Designing an antibody Fv against an XRE family transcriptional regulator

The target, from Verrucomicrobiota, possibly one domain of the protein: MNDEFVAEGKLAGLAKKFRTASGKTRAQSARDMGIKQPSIFHAEESPELTFVKLRKRMIEAYSGYRVEGPFYRLVEK

The starting Fv: VH: QVQLQESGGDLVKPGGSLRLSCAASGFTFSRYSMNWVRQAPGKGLEWLSSISGRILFINYADSVKGRFTISRDNAKNSLYLQMNSLRAEDTAVYYCAREKEQFLFDQILKYWGQGTLVTVSS VL: QSALTQPPSASGSPGQSVTISCTGTSSDVRYYFDVSWYQQHPGKAPKLMIYEDSKRPSGVPDRFSGSKSGNTASLTVSGLQAEDEADYFCSSDDNSLNVVFGGGTKLTVL

Predicted complex (target, then binder):
Amino acid sequence: MNDEFVAEGKLAGLAKKFRTASGKTRAQSARDMGIKQPSIFHAEESPELTFVKLRKRMIEAYSGYRVEGPFYRLVEK
Amino acid sequence: QVQLQESGGDLVKPGGSLRLSCAASGFTFSRYSMNWVRQAPGKGLEWLSSISGRILFINYADSVKGRFTISRDNAKNSLYLQMNSLRAEDTAVYYCAREKEQFLFDQILKYWGQGTLVTVSS
Amino acid sequence: QSALTQPPSASGSPGQSVTISCTGTSSDVRYYFDVSWYQQHPGKAPKLMIYEDSKRPSGVPDRFSGSKSGNTASLTVSGLQAEDEADYFCSSDDNSLNVVFGGGTKLTVL
């Protein structure tokens, strides 16, 4: 397997990491995505807010990865 | 039985270099993210770096970025920390730690080695 | 320098409960991030006691419990025993994939 899983709470930090590594500012990223700059800010800085789709878009746009999920693991009691 | 054993701690002069190793056993090493954490004598814990199992994600604390390099050799079940430009404040016990779940990058440090002492002194 | 503030010490008598607090003090460590707790006996490596604010790994007794409200997380040790005397560290992430530890709390059993 050549893929890895990340905790959903890490998506915000990963989006920020890959955007920064690509040399894009938040303003440039907002233009790339066709959205408002505060949405980029919240997607990166507020992992508790519902920005999963935008975080995935940013990761896919600024890295070589596709993001699949969410998935859940069922564990016996 | 998950086991992690650090080695390579030594006395070194300021400006010097040192390479730490962490030998892993009892689990499929390549499936787990690994971390380095240090503790200065009588002080608290300081996270230094994470590296994912497939080396897709590498992160450093600002205090060591540019001076320390984390790496792993999955064929040898070994984690490394190359430390350059050492300073007196780098004096600490250095721990390697394995994250909780295979295949998952979560930075929850479930298994720890016993540590190796690095002393940076003139 | 830690963005998570813990009291430097806490104490209780055997059989009692003690709560250790962990408060975020910067915008990079907010009440929205998951908190873990680690126990460290002298000369030993840390041991994970709580993750995701309140979950216990297998083998950690249920007298250790975690909670979080606002930007403050709490570790509660009930039924205090002599072996609980140790240092306790909280940890959380920031938005740059760094792990941040609190300064630690020395728990003394009287």
């Amino acid at each position: 397997m050549n893929d890895e899983f990340v905790a959903e709470g890490k998506l915000a930090g990963l989006a920020k990491k890959f955007r920064t590594a690509s040399g894009k500012t938040r303003a440039q990223s907002a233009r790339d995505m066709g959205i408002k700059q505060p949405s980029i800010f919240h997607a990166e800085e507020s992992p508790e807010l519902t920005f999963v789709k935008l975080r995935k878009r940013m990761i896919e746009a600024y890295s070589g990865y596709r993001v699949e999920g969410p998935f859940y693991r069922l564990v016996e009691k | 039985q998950v086991q992690l054993q650090e080695s390579g701690g030594d006395l070194v002069k300021p400006g010097g270099s040192l390479r730490l190793s962490c030998a892993a056993s009892g689990f499929t090493f390549s499936r787990y993210s690994m971390n380095w954490v240090r503790q200065a004598p009588g002080k608290g814990l300081e996270w230094l770096s994470s590296i994912s199992g497939r080396i897709l994600f590498i992160n450093y604390a600002d205090s060591v970025k540019g001076r320390f390099t984390i790496s792993r050799d999955n064929a040898k079940n070994s984690l490394y920390l190359q430390m350059n430009s050492l300073r007196a404040e780098d004096t600490a016990v250095y721990y390697c730690a394995r994250e909780k779940e295979q295949f998952l990058f979560d930075q929850i440090l479930k298994y720890w080695g016993q540590g190796t002492l690095v002393t940076v002194s003139s | 320098q830690s963005a998570l503030t813990q009291p430097p010490s806490a104490s209780g008598s055997p059989g009692q409960s003690v709560t250790i607090s962990c408060t975020g003090t910067s915008s990079d460590v907010r009440y929205y991030f998951d908190v873990s707790w680690y126990q460290q006996h002298p000369g030993k490596a840390p041991k994970l006691m709580i993750y995701e604010d309140s979950k216990r790994p297998s083998g950690v007794p249920d007298r250790f419990s975690g909670s979080k409200s606002g930007n403050t997380a709490s570790l509660t040790v009930s039924g205090l025993q002599a072996e609980d005397e140790a240092d306790y560290f909280c940890s959380s992430d920031d938005n740059s994939l760094n792990v941040v530890f609190g300064g630690g709390t020395k728990l003394t059993v009287l």

The site joins the target's N-terminal loop (Asn2 to Val6), a helix (Gly9 to Phe18), the stretch from Glu44 to Glu48, and Tyr65. VH initially meets the loop, the helix and Tyr65, while VL meets the helix and the region around Glu45. Binder residues are marked VH or VL and numbered sequentially along each chain; unmarked residues are the target's. All structures and effects here come from computation, not experiment.

1. What do VH Arg54Thr and VL Tyr32Phe do to the starting design? Prediction: the modelled interface is about as good as before. VH Thr54 gives up arginine's hydrogen bond to the Met1 backbone, but keeps the backbone bond to Glu4, adds another bond to it and rests against Asn2. VL Tyr32 only grazed Glu48, so probably had little to lose. The starting design remains the running best.

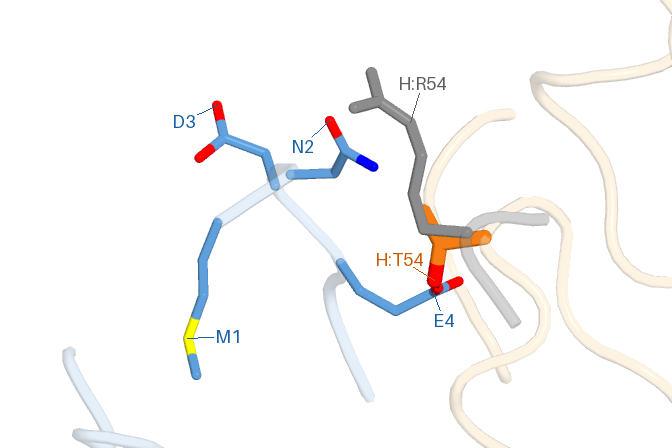
VH Arg54Thr beside Met1, Asn2, Asp3 and Glu4, with the old side chain gray, the new one orange and the target's residues blue. In every panel, a dashed line is a polar contact in that particular model; the text counts only contacts that most of the models share.

2. How does the Fv respond to VH Phe57Trp with VL Leu97Arg? Prediction: it is far less likely to bind, by the model, which finds no reliable pose. VH Phe57 lay against Val6, Leu14 and Phe18, and VL Leu97 against Lys10, Gly13, Leu14 and Lys17. Tryptophan may be too bulky, or arginine repelled by the lysines. Neither swap is kept.

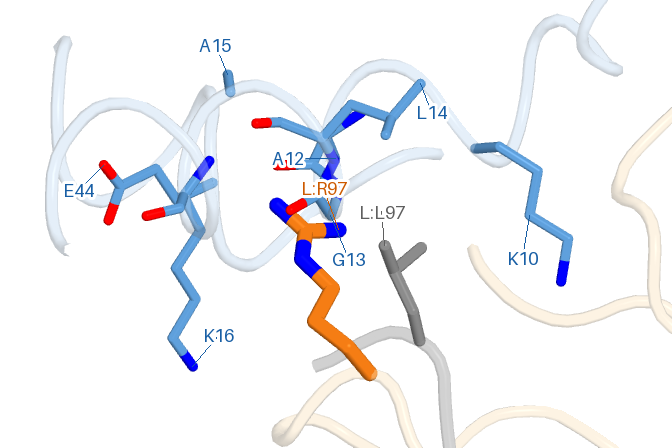
VL Leu97Arg laid onto the earlier pose, near Lys10, Gly13, Leu14 and Lys16.

3. What about VH Phe57Lys, VL Tyr32Gly and VL Leu97Tyr together? Prediction: the swaps greatly impair binding and are dropped. No trustworthy pose emerges, so any explanation is inference: lysine brings charge to a hydrophobic patch, and tyrosine may crowd the helix where leucine fitted.

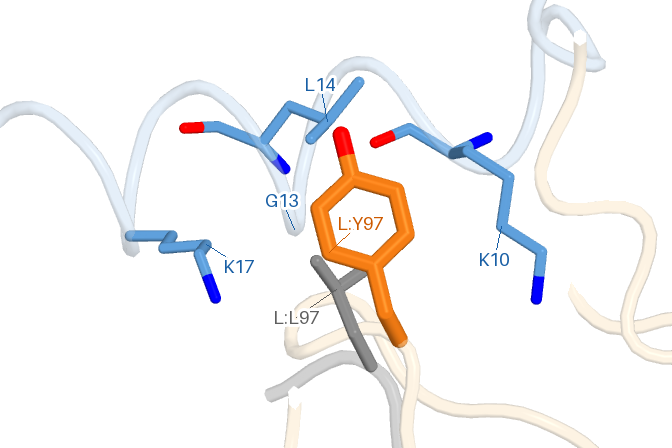
VL Leu97Tyr laid onto the earlier pose, beside Lys10, Gly13, Leu14 and Lys17.

4. Where do VH Ile58Thr and VH Phe103Ile lead? Prediction: the modelled interface improves, and this variant becomes the running best. VH Ile103 still packs against Phe5, although both positions lose backbone hydrogen bonds, VH 103 to Phe5 and VH 58 to Lys17. Elsewhere, VH Arg54 bonds to the Asp3 backbone and VH Leu104 reaches Leu14, while VH Phe105 slips off Lys10. These mixed changes do not clearly explain the gain.

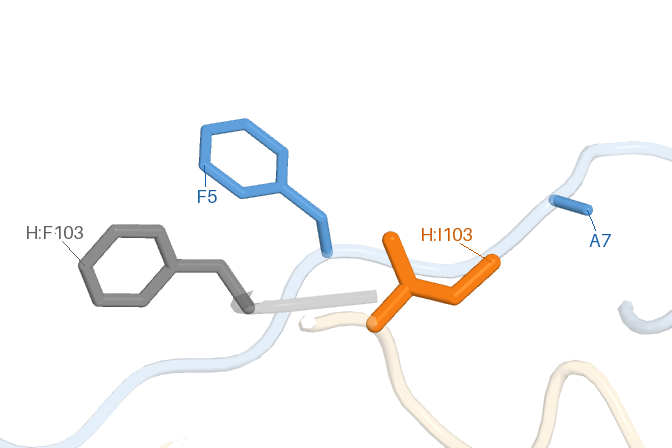
VH Phe103Ile beside Phe5 and Ala7.

5. What follows from VH Ile55His and VL Leu97Gln? Prediction: this variant is expected to be a much weaker binder and is set aside. VH Ile55 lay along Asn2, Asp3, Glu4 and Tyr65; histidine keeps most of that and hydrogen-bonds to Tyr65 and the Asn2 backbone. VL Gln97, however, holds only Gly13, and VH Phe57 leaves Leu14 and Lys17. The new polar bonds apparently cannot offset the lost packing on the helix.

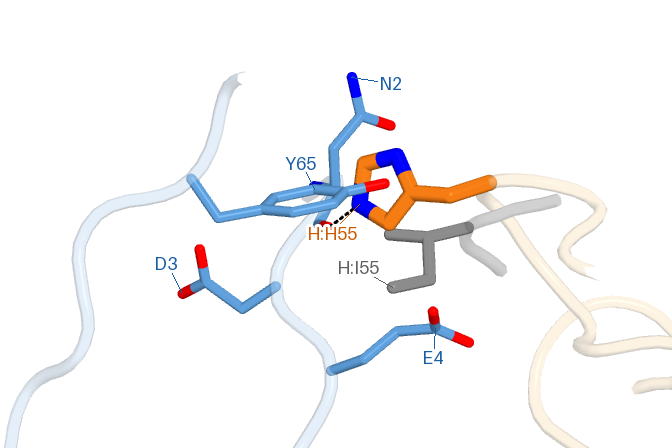
VH Ile55His among Asn2, Asp3, Glu4 and Tyr65.

6. Suppose the same positions take VH Ile55Thr and VL Leu97Asp? Prediction: binding becomes far less likely, by the model, and the running best stands. Aspartate might seem a natural partner for Lys10 and Lys17, yet no dependable pose is found. Leucine probably uses the lysines' hydrocarbon stems, which a short, charged group would cover poorly. Threonine also offers less nonpolar surface than isoleucine.

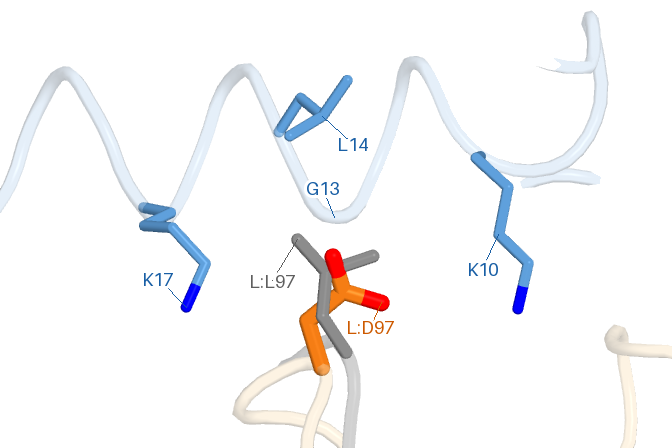
VL Leu97Asp beside Lys10, Gly13, Leu14 and Lys17.

7. What comes of exchanging isomers, with VH Ile55Leu and VH Leu104Ile? Prediction: the pair improves binding and joins the running best. VH Leu55 keeps isoleucine's partners. VH Ile104 leaves Leu14 but retains Glu4, Val6 and the backbone bond with Phe5. VH Phe57 moves from Leu14 and Lys17 to Tyr65, and the backbones of VH Thr58 and VH Phe105 bond to Lys17 and Lys10, respectively. Altered branching may seat the loops better, though neither swap can be credited alone.

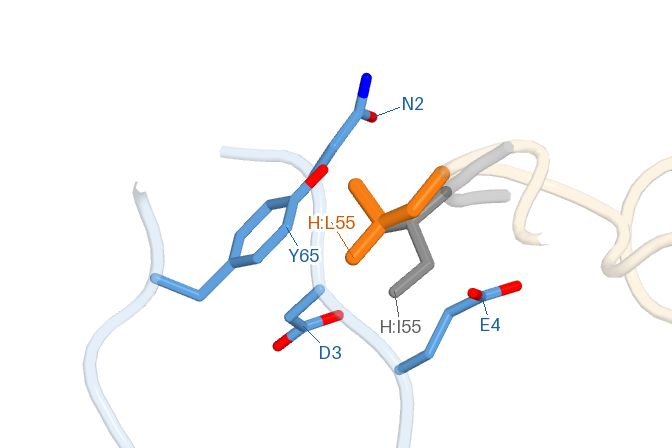
VH Ile55Leu among Asn2, Asp3, Glu4 and Tyr65.

8. How do VL Tyr32Gly and VL Leu97Ser fare? Prediction: the modelled interface deteriorates sharply, so both are discarded. In the running best, VL Tyr32 now rests on Gly9, Pro47 and Glu48, and glycine keeps none of this. VL Ser97 merely brushes Lys10, where leucine covered Lys10, Gly13 and Leu14. VL Phe33 also leaves Pro47, suggesting that the light chain's hold loosens more widely.

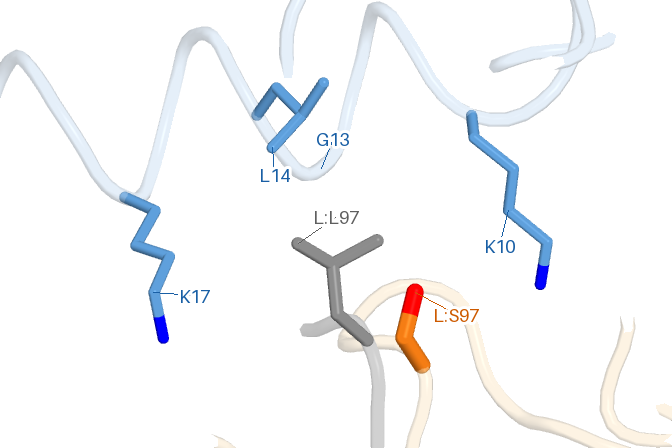
VL Leu97Ser beside Lys10, Gly13, Leu14 and Lys17.

9. And if those positions take VL Tyr32Phe and VL Leu97Val? Prediction: a much weaker binder is expected, and the running best is unchanged. VL Phe32 makes no lasting contact, VL Val97 scarcely reaches Lys10, and VL Ser96 loses its bond to Lys16. Valine is hydrophobic but shorter than leucine, so reach may matter. VL Tyr32Phe appeared harmless in variant 1, but the tyrosine was hardly engaged then, so it may share the blame here.

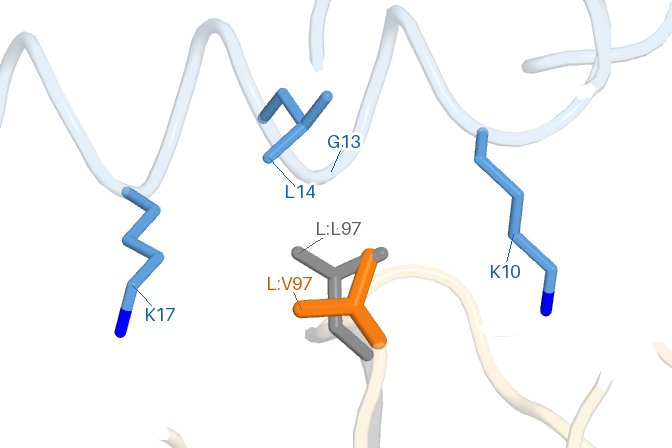
VL Leu97Val beside Lys10, Gly13, Leu14 and Lys17.

10. What is the effect of VH Ile104Tyr, VL Arg30Leu and VL Asp93Tyr? Prediction: they severely impair binding, leaving no credible pose, and are not retained. VL Asp93 formed a salt bridge with Lys10, which tyrosine cannot replace, and VL Arg30 lightly touched the acidic Glu45 and Glu48. A ring at VH 104 could also crowd Glu4 and Val6 and disturb the backbone pairing with Phe5.

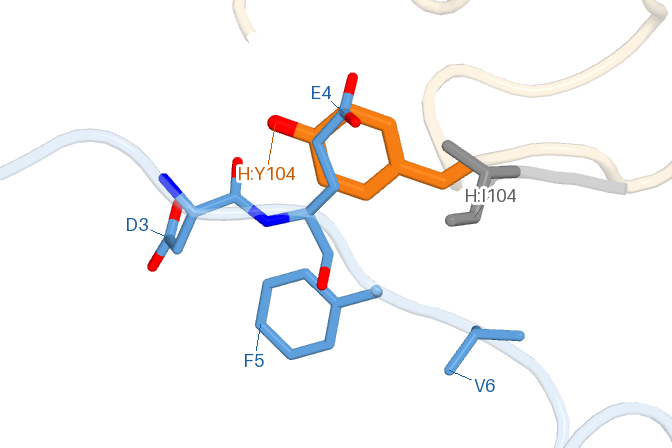
VH Ile104Tyr laid onto the earlier pose, beside Asp3, Glu4, Phe5 and Val6.

11. What happens when the reversal VH Ile103Phe accompanies VL Phe33Tyr? Prediction: the modelled interface deteriorates greatly, and neither swap stays. VH Phe103 packs on Phe5 and regains its backbone bond there. But VL Tyr33 only skims Glu48, where phenylalanine lay against Lys10 and Pro47, and VH Arg54 and VH Ile104 stop packing on Glu4. The added hydroxyl may fit poorly, although the reversal could also contribute.

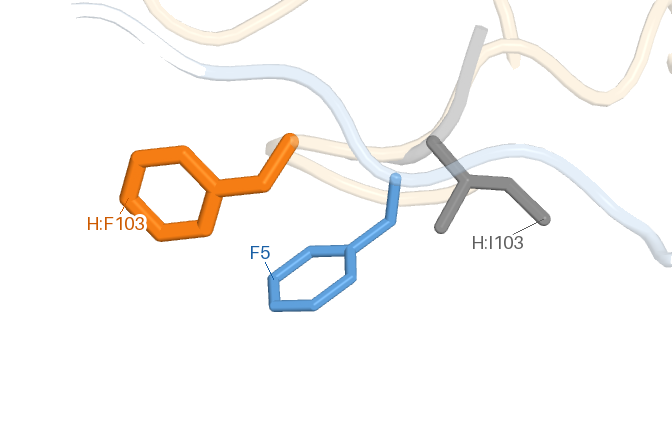
VH Ile103Phe beside Phe5, with the old binder laid onto the new pose.

12. How about the reversal VH Leu55Ile with VL Leu97Arg? Prediction: the variant is far less likely to bind, by the model, and is dropped. No convincing pose replaces the contacts of either leucine. Isoleucine already served at VH 55 in earlier designs, so suspicion falls on the arginine, a positive charge near Lys10 and Lys17, as in variant 2.

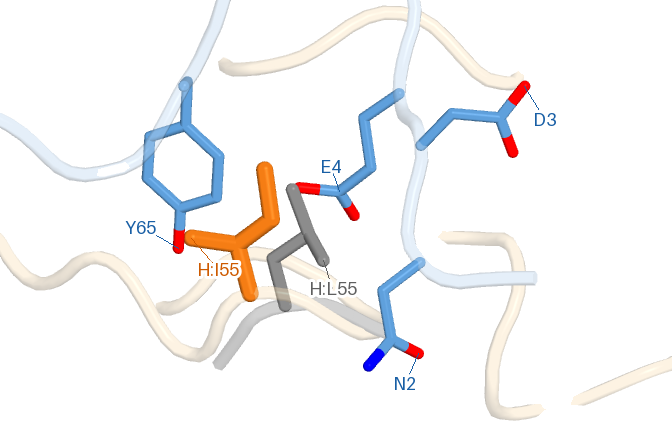
VH Leu55Ile among Asn2, Asp3, Glu4 and Tyr65.

13. What do VH Leu55Lys and VH Asp106Ser bring? Prediction: binding is strongly impaired, and the running best holds. Despite the acidic Asp3 and Glu4 nearby, VH Lys55 forms no salt bridge and just grazes Glu4, abandoning leucine's packing from Asn2 to Glu4 and on Tyr65. VH Gly53 loses its backbone bond to Glu4. VH Asp106 had only slight contact with Lys10 and serine has none, so the lysine seems the likelier cause.

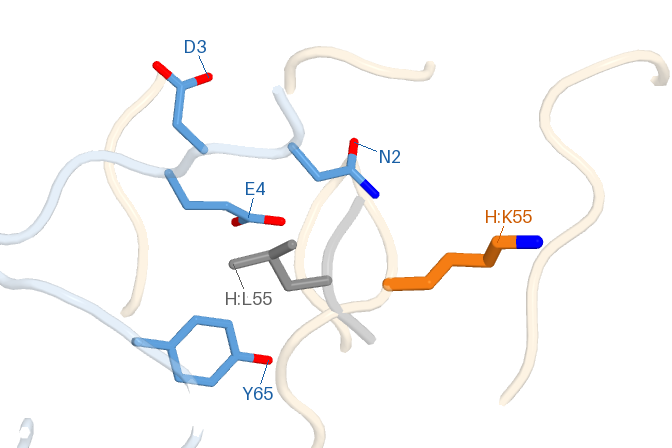
VH Leu55Lys among Asn2, Asp3, Glu4 and Tyr65.

14. What results from VH Phe57Leu, VH Ile108Thr and VL Ser96Asn? Prediction: this variant is expected to be a stronger binder and becomes the running best. VH Leu57 packs against Phe18 and Tyr65 as phenylalanine did, VL Asn96 preserves the hydrogen bond to Lys16, and VH 108 has no steady contact either way. VH Arg54 gains packing on Asn2 while VH Leu55 leaves Asp3. Such small shifts leave the gain unexplained.

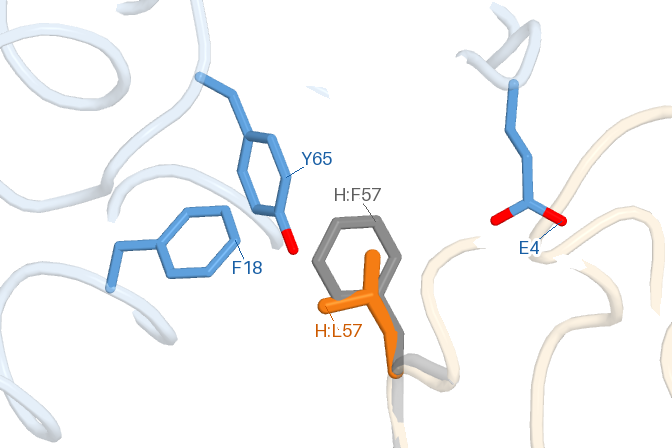
VH Phe57Leu near Glu4, Phe18 and Tyr65.

15. How do the aromatic swaps VH Arg54Tyr and VH Ile103Trp compare? Prediction: the modelled interface deteriorates, and they are not adopted. VH Tyr54 holds Glu4 but gives up arginine's salt bridge with Asp3 and its packing on Asn2. VH Trp103 adds Arg73 to its Phe5 contact, which apparently does not compensate.

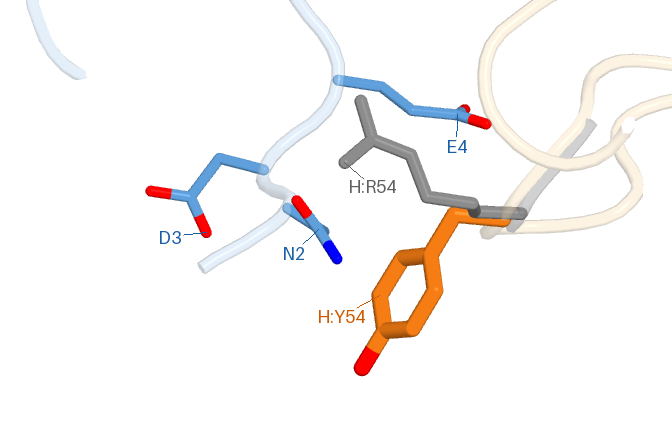
VH Arg54Tyr beside Asn2, Asp3 and Glu4.

The overall best is variant 14, predicted to bind far better than the start, with a confidently modelled interface. It carries VH Ile55Leu, Phe57Leu, Ile58Thr, Phe103Ile, Leu104Ile and Ile108Thr, plus VL Ser96Asn.

Its sequence: VH: QVQLQESGGDLVKPGGSLRLSCAASGFTFSRYSMNWVRQAPGKGLEWLSSISGRLLLTNYADSVKGRFTISRDNAKNSLYLQMNSLRAEDTAVYYCAREKEQIIFDQTLKYWGQGTLVTVSS VL: QSALTQPPSASGSPGQSVTISCTGTSSDVRYYFDVSWYQQHPGKAPKLMIYEDSKRPSGVPDRFSGSKSGNTASLTVSGLQAEDEADYFCSSDDNNLNVVFGGGTKLTVL

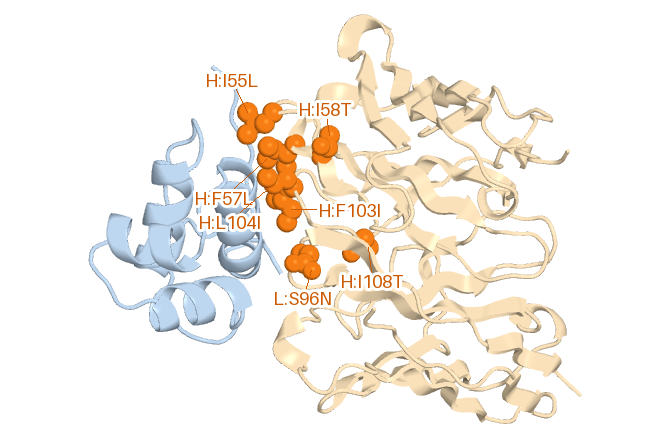
The final complex, target pale blue and binder pale orange, with side chains that differ from the start as orange spheres.

What does this target want from a binder? Every variant combines swaps, so preferences at single positions are inferences. The predictions favor medium-sized aliphatic side chains: VH Leu55 on Asn2, Glu4 and Tyr65, VH Leu57 on Phe18 and Tyr65, VH Ile103 on Phe5, and VH Ile104 on Glu4 and Val6. The clearest pattern is VL Leu97, lying across Lys10, Gly13, Leu14 and Lys17; every variant replacing it is predicted to bind much more weakly.

Around this core, the predictions favor keeping VH Phe105 and VL Phe33 against Lys10, the backbone bonds to Glu4 and Phe5, and hydrogen bonds from VH Asn59 to Lys17 and VL Asn96 to Lys16. Charges serve as salt bridges, VH Arg54 with Asp3, VL Asp93 with Lys10 and VL Arg30 with Glu48. The predictions argue against shortening VL 97 or putting charged, polar or bulkier groups into the aliphatic positions, even when an opposite charge lies close by.